Substitutions in a minibinder against tRNA (Mo5U34)-methyltransferase

The binder covers a patch of the Phycisphaerae tRNA (Mo5U34)-methyltransferase where a helix runs out into a loop, beside a strand and a second loop. All structures and outcomes here are computed, and none has been tested by experiment.

Target: MRVTDPVAEFRKPEALRINSRRLEHLATLGLNLHGRRVLELGAGIGELTHFWLDRGCSVVSVEPREANAVVYRERYAAESAAEVRVADLDDPPAWDETFDVVFAYGVLYHLSRPLEALRWMAERCGETMVVSTCVALGDEDRIEMEGEHAHCPSQAVSGTGCRPTRAWVVNRLSELFPRAYQTQTQPDHPDFPSDWSEADGSRLTRAVFVGTRV

Starting binder: SAREIVERLLRRAEELLREGEELLDRLRGGEVDEEVVYEAARIFAEIEEIVKEIIRRERVLTREQYRRYKDISQEVNFNFFIVSQFKKRLGVR

Predicted structure:
Amino acid sequence: MRVTDPVAEFRKPEALRINSRRLEHLATLGLNLHGRRVLELGAGIGELTHFWLDRGCSVVSVEPREANAVVYRERYAAESAAEVRVADLDDPPAWDETFDVVFAYGVLYHLSRPLEALRWMAERCGETMVVSTCVALGDEDRIEMEGEHAHCPSQAVSGTGCRPTRAWVVNRLSELFPRAYQTQTQPDHPDFPSDWSEADGSRLTRAVFVGTRV
Amino acid sequence: SAREIVERLLRRAEELLREGEELLDRLRGGEVDEEVVYEAARIFAEIEEIVKEIIRRERVLTREQYRRYKDISQEVNFNFFIVSQFKKRLGVR
Repeated sequence: MRVTDPVAEFRKPEALRINSRRLEHLATLGLNLHGRRVLELGAGIGELTHFWLDRGCSVVSVEPREANAVVYRERYAAESAAEVRVADLDDPPAWDETFDVVFAYGVLYHLSRPLEALRWMAERCGETMVVSTCVALGDEDRIEMEGEHAHCPSQAVSGTGCRPTRAWVVNRLSELFPRAYQTQTQPDHPDFPSDWSEADGSRLTRAVFVGTRV
Repeated sequence: SAREIVERLLRRAEELLREGEELLDRLRGGEVDEEVVYEAARIFAEIEEIVKEIIRRERVLTREQYRRYKDISQEVNFNFFIVSQFKKRLGVR
């Protein structure tokens, strides 16, 4: 098993498919992006980073695994508006920078301290935070902790992740932002239910959340 | 022209948004009523369809039309969530 090849992992057909649908949906959220400075968390090898660059943003990407960041730097070497920093959001750096937009797709459920990570993100977010994560089913405000494979490029460095409910995420974001919500539209992909009453746990379920000060 | 079509779409969406927000104000004011919730949901769904039509013409928008479309899209996304919370309180789908 070749678990250490970041390109193979992040560019496998199913990853490309879900990322395409994620970006289509992201484009519908009405973010004002021209000239904005974006903090992109969990960037991997930068499969989503071009979205921000194409829309006139500058981007600071964060990736916990050095091997992924090396590939990112190679891929974005010609882009003066993009950089990646190696950091783990379960032990986040003490930066005093702020950004207009904070973007965290596929990050939260990989963390062992997701609330502390959300607080760190919100402290650096001047306008809008967009979060997408795997979620536990049910309407309760709860979070489940889960094991992950620490050596996998796309999974938790600590070996421990989480599965919050949709209510948990909305409520935590509501504690941090004057407006917080789950998007009612979803990426057009089976992992993103359009009718939550029909989700049965037979596959991963994901949702998209926004916290905003504007 | 495409810009004239978009302008009509924007004016319609803005009127619908005002109407939907009035219904949300009634819900927040304690008139938590199934008919009000469903009417608000219908209005925000119609705005969403209008936004999809504007997105198809995004490359030809004036700077002002672009700003208005983005503002509408953000408000609809938030308002749809608020409607979903009222649906949950009423125990409807």

The 93-residue binder initially meets the target's Thr28 to Gly30 and Arg179 to Gln184 stretches, mostly through its third helix. Each mutant is made from and compared with the baseline, the best design so far.

1. Does Phe80His leave the target bound more firmly than the starting design does? Result: Yes, far more firmly, by prediction. Either ring, on the binder's third helix, rests against target Gln184, and the more polar histidine may better suit that amide. Binder Glu48 gains contact with target Thr185, while binder Asn77 loses its hydrogen bond to the target's Leu29 backbone. This mutant becomes the baseline.

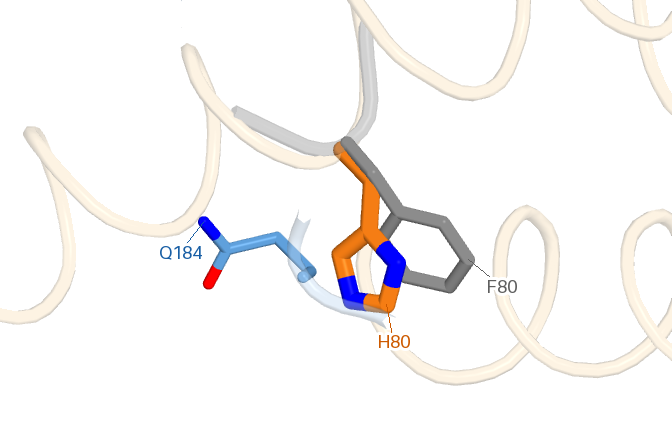
Phe80His beside target Gln184, with the old side chain gray, the new one orange and target residues blue. These views use one predicted model apiece and draw its polar contacts as dashes; the text counts only contacts that most of the models share.

2. Should Ile55Thr with Gln74Tyr be considered a downgrade? Result: Yes, a large predicted downgrade. In the baseline, Ile55 on the second helix leans on target Thr28, and Gln74 hydrogen-bonds to the target's Gly30 backbone. The mutant cannot be placed reliably. A bulky tyrosine might crowd that loop, but either substitution could be responsible.

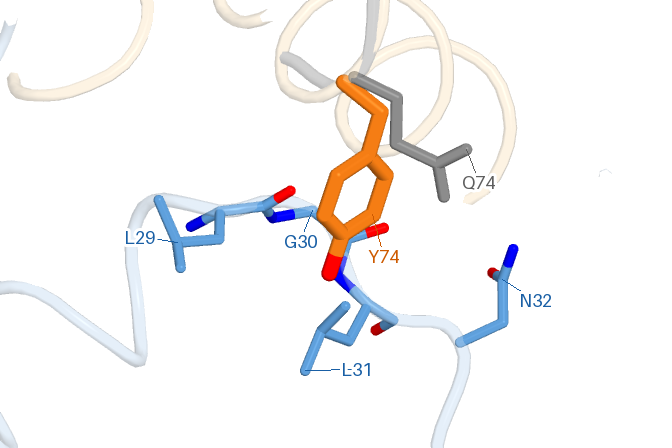
Gln74Tyr overlaid on the baseline pose, near target Leu29 to Asn32.

3. Is Phe78Tyr worth synthesizing for tighter binding? Result: Probably not; predicted binding looks unchanged. Both rings lie against the target's strand residues Arg179 and Tyr181, so the added hydroxyl seems to be accommodated without benefit.

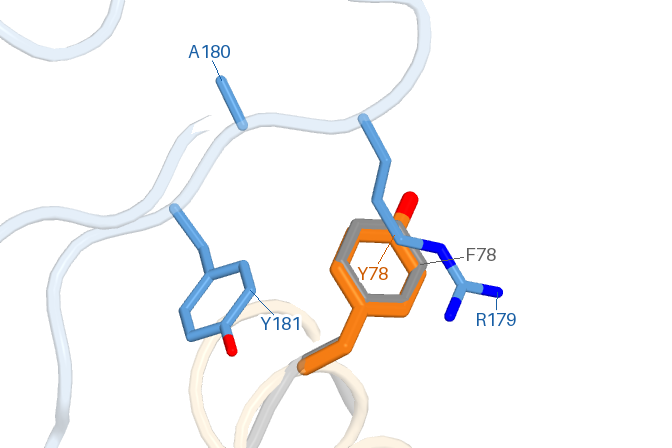
Phe78Tyr beside target Arg179, Ala180 and Tyr181.

4. Does Arg93Lys hold the target more firmly? Result: No, about as firmly in the model. The binder's terminal arginine forms a salt bridge with target Asp195, whereas lysine only grazes target Ser197. This bridge apparently contributes little.

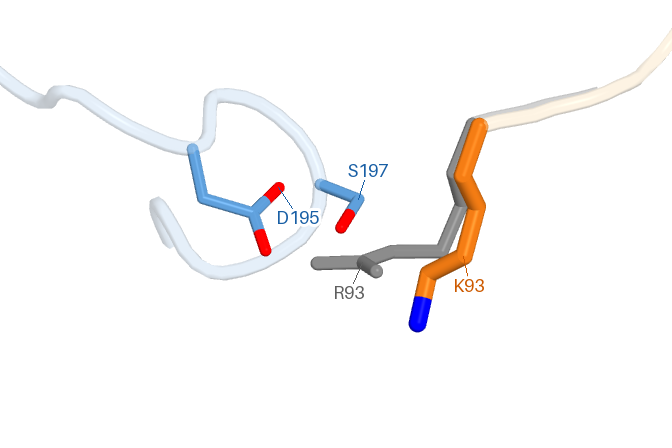
Arg93Lys near target Asp195 and Ser197.

5. Is Gln74Met with Phe78Tyr a step down? Result: No, a predicted lateral move. Methionine gives up glutamine's hydrogen bond to target Gly30 and settles against target Leu31, while tyrosine keeps the ring contacts. New hydrogen bonds, from binder Asn77 to the target's Thr28 backbone and binder Ser84 to target Gln184, may compensate.

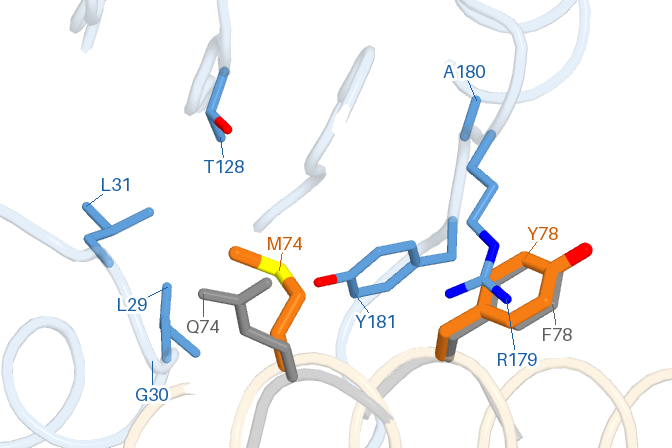
Gln74Met and Phe78Tyr, with target Leu29 to Leu31 and Arg179 to Tyr181.

6. Would Ile55Val with Phe81Val be worth making? Result: No, it is expected to bind far worse. No dependable binding arrangement emerges. Baseline Phe81 spans target Val170, Tyr181 and Gln182, which valine is probably too short to do. Shortening binder Ile55 beside target Thr28 may also contribute.

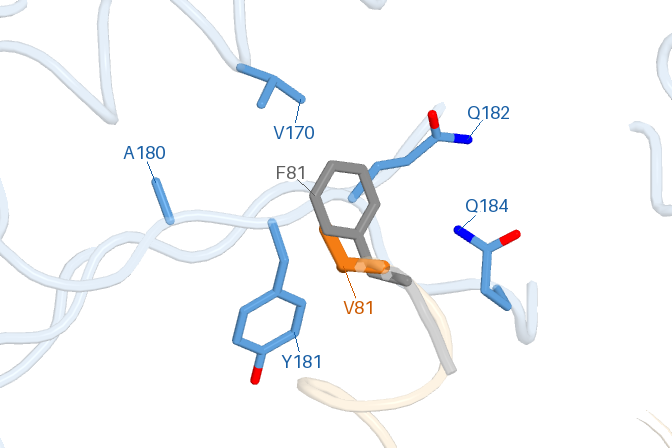
Phe81Val overlaid on the baseline pose, near target Val170, Tyr181 and Gln182.

7. Does Phe78Asp tighten the hold on the target? Result: No, the predicted hold is far weaker. The model finds no convincing placement. Although aspartate could in principle pair with target Arg179, it lacks the flat face that phenylalanine and tyrosine offer to that residue and target Tyr181, which seems to matter more.

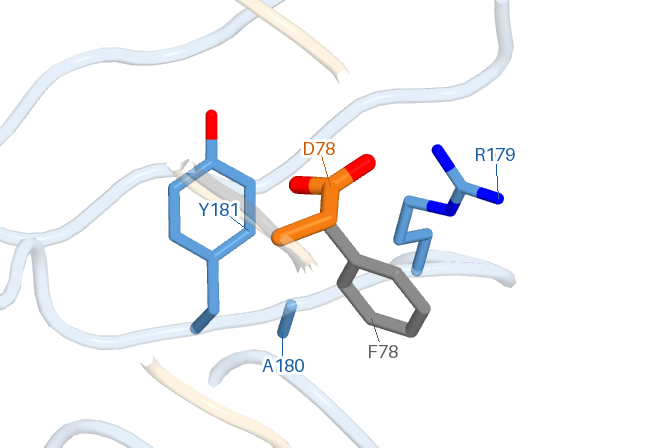
Phe78Asp overlaid on the baseline pose, near target Arg179 and Tyr181.

8. Should Glu48Gly count as a downgrade? Result: No, it is computed to be essentially level. Removing this second-helix side chain ends its contact with target Thr185, and glycine just brushes target Gln184. Other contacts rearrange, perhaps offsetting the loss: the binder's Phe44 backbone hydrogen-bonds to target Gln184, and binder Glu58 pairs with target Arg55.

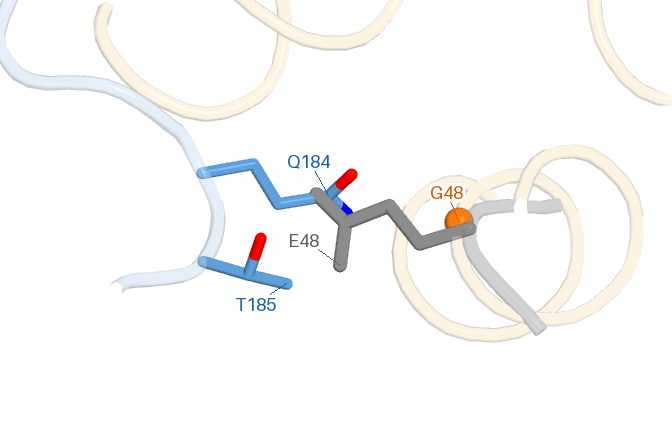
Glu48Gly near target Gln184 and Thr185.

9. Is Ile55Ala with Lys70Asn worth synthesizing? Result: Yes, likely, as predicted binding improves. Alanine only skims target Ala27 and Thr28, and binder Val51 takes up packing against Thr28. Asn70 stays against target Gly30 but loses lysine's hydrogen bond to the target's Leu31 backbone, which binder Tyr66 now engages. Binder Glu58 gains a salt bridge with target Arg55. Smaller side chains may let the helices settle better, though neither substitution is tested alone. Both enter the baseline.

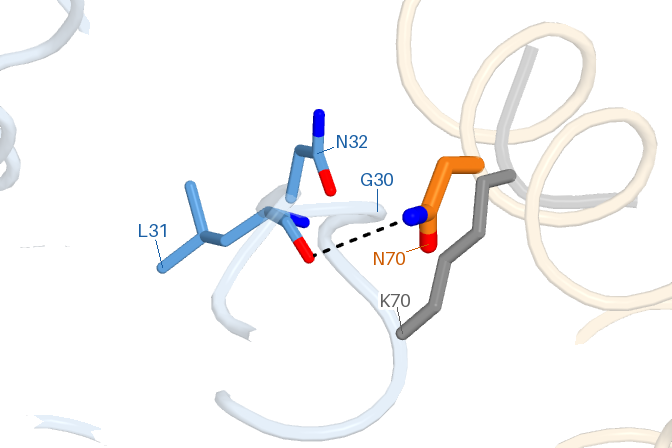
Lys70Asn beside target Gly30, Leu31 and Asn32.

10. Does Asn77Leu with Phe81Tyr bind the target more firmly? Result: No, far less firmly according to the prediction. Both original residues press on target Tyr181, and the mutant has no trustworthy docked position. Leucine removes a polar amide, while tyrosine may push a hydroxyl toward the nonpolar target Val170. Their effects cannot be separated.

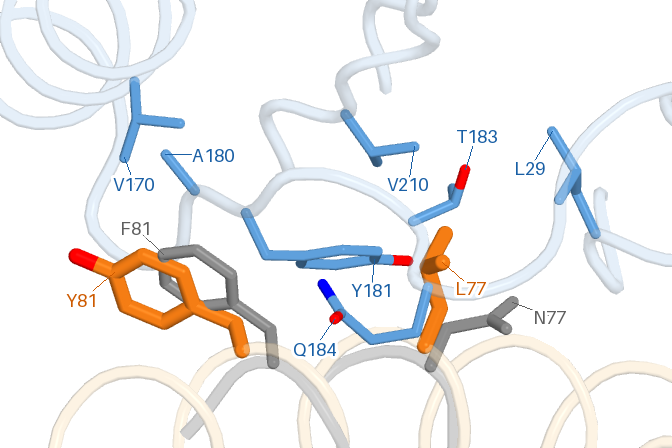
Asn77Leu and Phe81Tyr overlaid on the baseline pose, near target Leu29, Val170 and Tyr181.

11. Is Ser84Arg a downgrade? Result: Yes, a large one in the model. Serine scarcely reaches target Gln184, while arginine lies against it and hydrogen-bonds both to it and to the target's Gln182 backbone. However, the binder shifts, and its Val51 leaves target Thr28. The long side chain seems to gain local bonds at the expense of the overall fit.

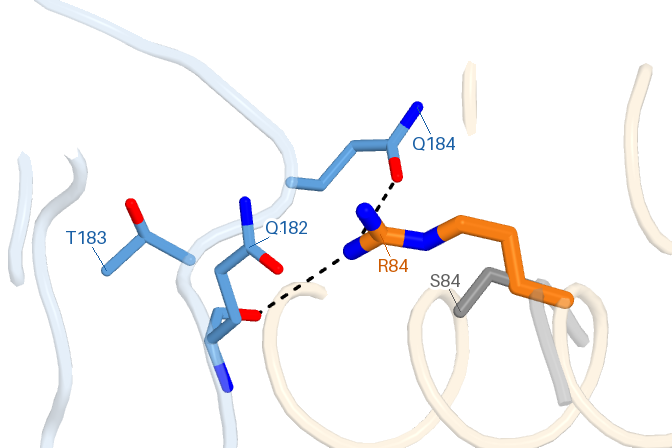
Ser84Arg beside target Gln182, Thr183 and Gln184.

12. Is Phe78Tyr worth making on the current baseline? Result: Probably not; modelled binding is about the same. The ring again covers target Arg179 and Tyr181. Binder Tyr66 loses its hydrogen bond to the target's Leu31 backbone, with no evident net cost.

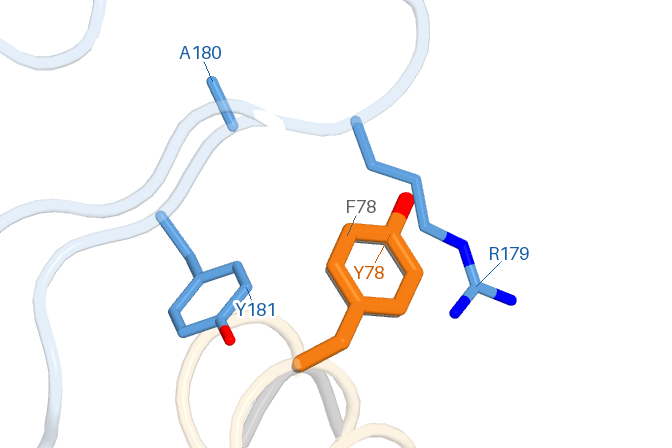
Phe78Tyr with target Arg179 to Tyr181.

13. Does Glu48Asp with Asn77Leu give a firmer grip? Result: No, a far weaker one is predicted. The baseline residues touch target Thr185 and Tyr181, respectively, but the mutant's placement is uncertain. Since position 48 tolerated glycine and Asn77Leu also appears in mutant 10, leucine is the likelier cause, though it is never tested alone.

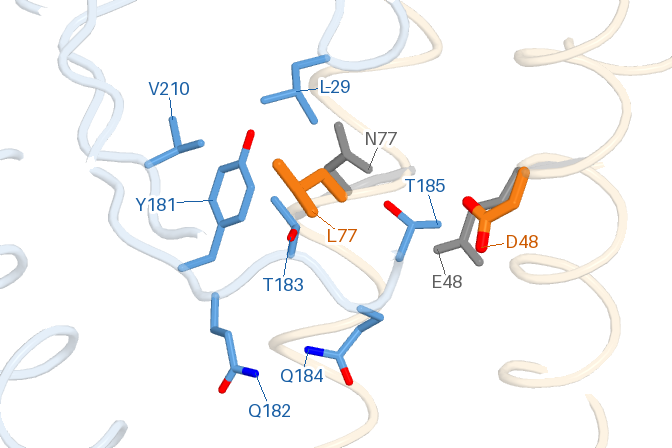
Glu48Asp and Asn77Leu overlaid on the baseline pose, near target Leu29 and Tyr181 to Thr185.

14. Should Tyr69Phe be considered a downgrade? Result: No, a predicted upgrade. Removing the hydroxyl on this third-helix ring costs a hydrogen bond to the target's Ala27 backbone, leaving only light contact with target Ala27 and Thr28. Binder Ala55 now packs against Thr28, so the helices may sit closer, though the contacts do not fully explain the gain. This mutant becomes the baseline.

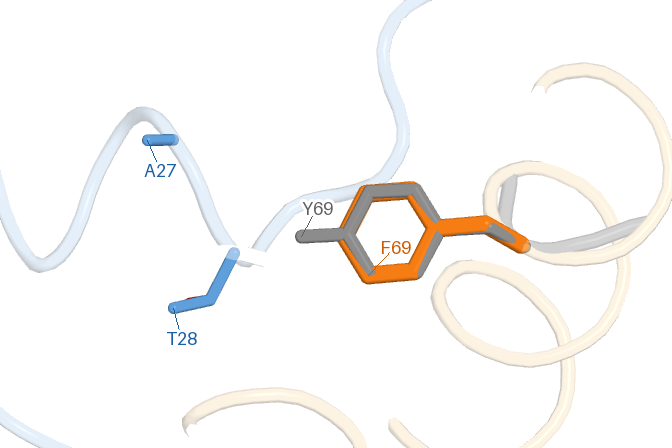
Tyr69Phe beside target Ala27 and Thr28.

15. Is Asn70Gln with Ser73Ala worth synthesizing? Result: Probably not; computed binding looks unchanged. The longer glutamine stays on target Gly30 and adds a hydrogen bond to the target's Leu31 backbone, while alanine loses serine's bond to the target's Thr28 backbone. Binder Phe69 moves against Thr28, and binder Tyr66 releases the backbone of target Leu31 and Leu33. Gains and losses appear to cancel.

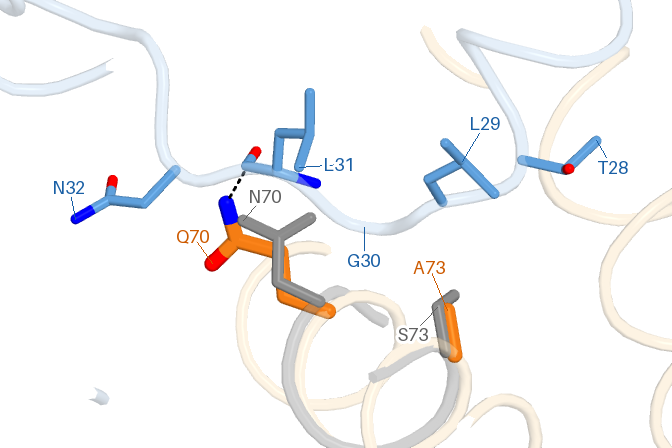
Asn70Gln and Ser73Ala along target Thr28 to Asn32.

16. Does Phe81Met with Lys88Glu leave the target more firmly bound? Result: No, far less firmly, by prediction. Methionine keeps contact with target Tyr181 but loses the ring's contacts with target Val170 and Gln182. Glutamate puts a negative charge near target Asp139, which lysine had lightly touched. Lost packing and charge repulsion are both plausible causes.

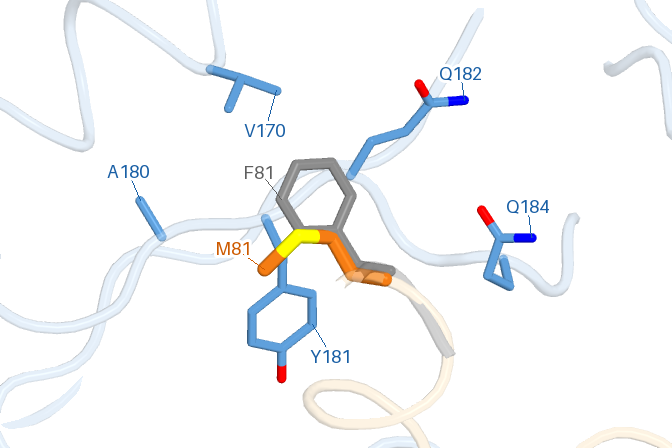
Phe81Met near target Val170, Tyr181 and Gln182.

The best design overall is mutant 14, carrying Ile55Ala, Tyr69Phe, Lys70Asn and Phe80His. It is predicted to bind far better than the starting design, with a confidently modelled interface.

Final binder: SAREIVERLLRRAEELLREGEELLDRLRGGEVDEEVVYEAARIFAEIEEIVKEIARRERVLTREQYRRFNDISQEVNFNHFIVSQFKKRLGVR

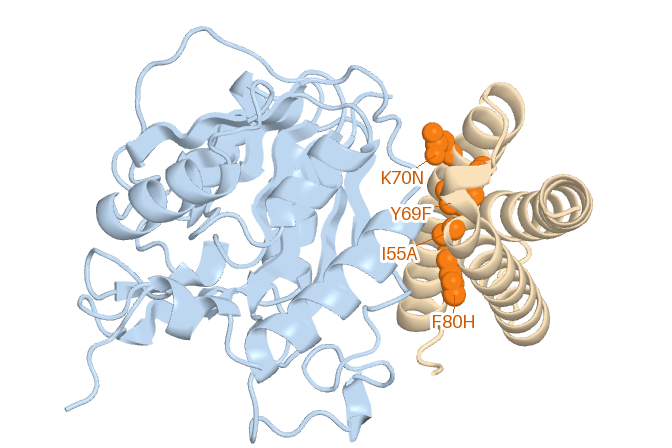
The final complex, with the target pale blue, the binder pale orange and side chains that differ from the start as orange spheres.

What does this target want from a binder? The predictions favor aromatic packing on its Arg179 to Gln182 strand, with phenylalanine or tyrosine at binder position 78. They also favor keeping binder Phe81 and Asn77, although those were only replaced alongside other substitutions. Beside target Gln184, histidine at binder position 80 is much preferred to phenylalanine.

Along target Ala27 to Leu33, the predictions favor binder Phe69 over tyrosine, and the compact pair Ala55 and Asn70. Binder Tyr66, Ser73 and Gln74 hydrogen-bond to the target backbone there, but these bonds appear exchangeable, and binder positions 48 and 93 also show some tolerance.

The predictions argue against aspartate at binder position 78 and arginine at 84. More tentatively, they disfavor leucine at 77, tyrosine at 74 and an acidic residue at 88, near target Asp139.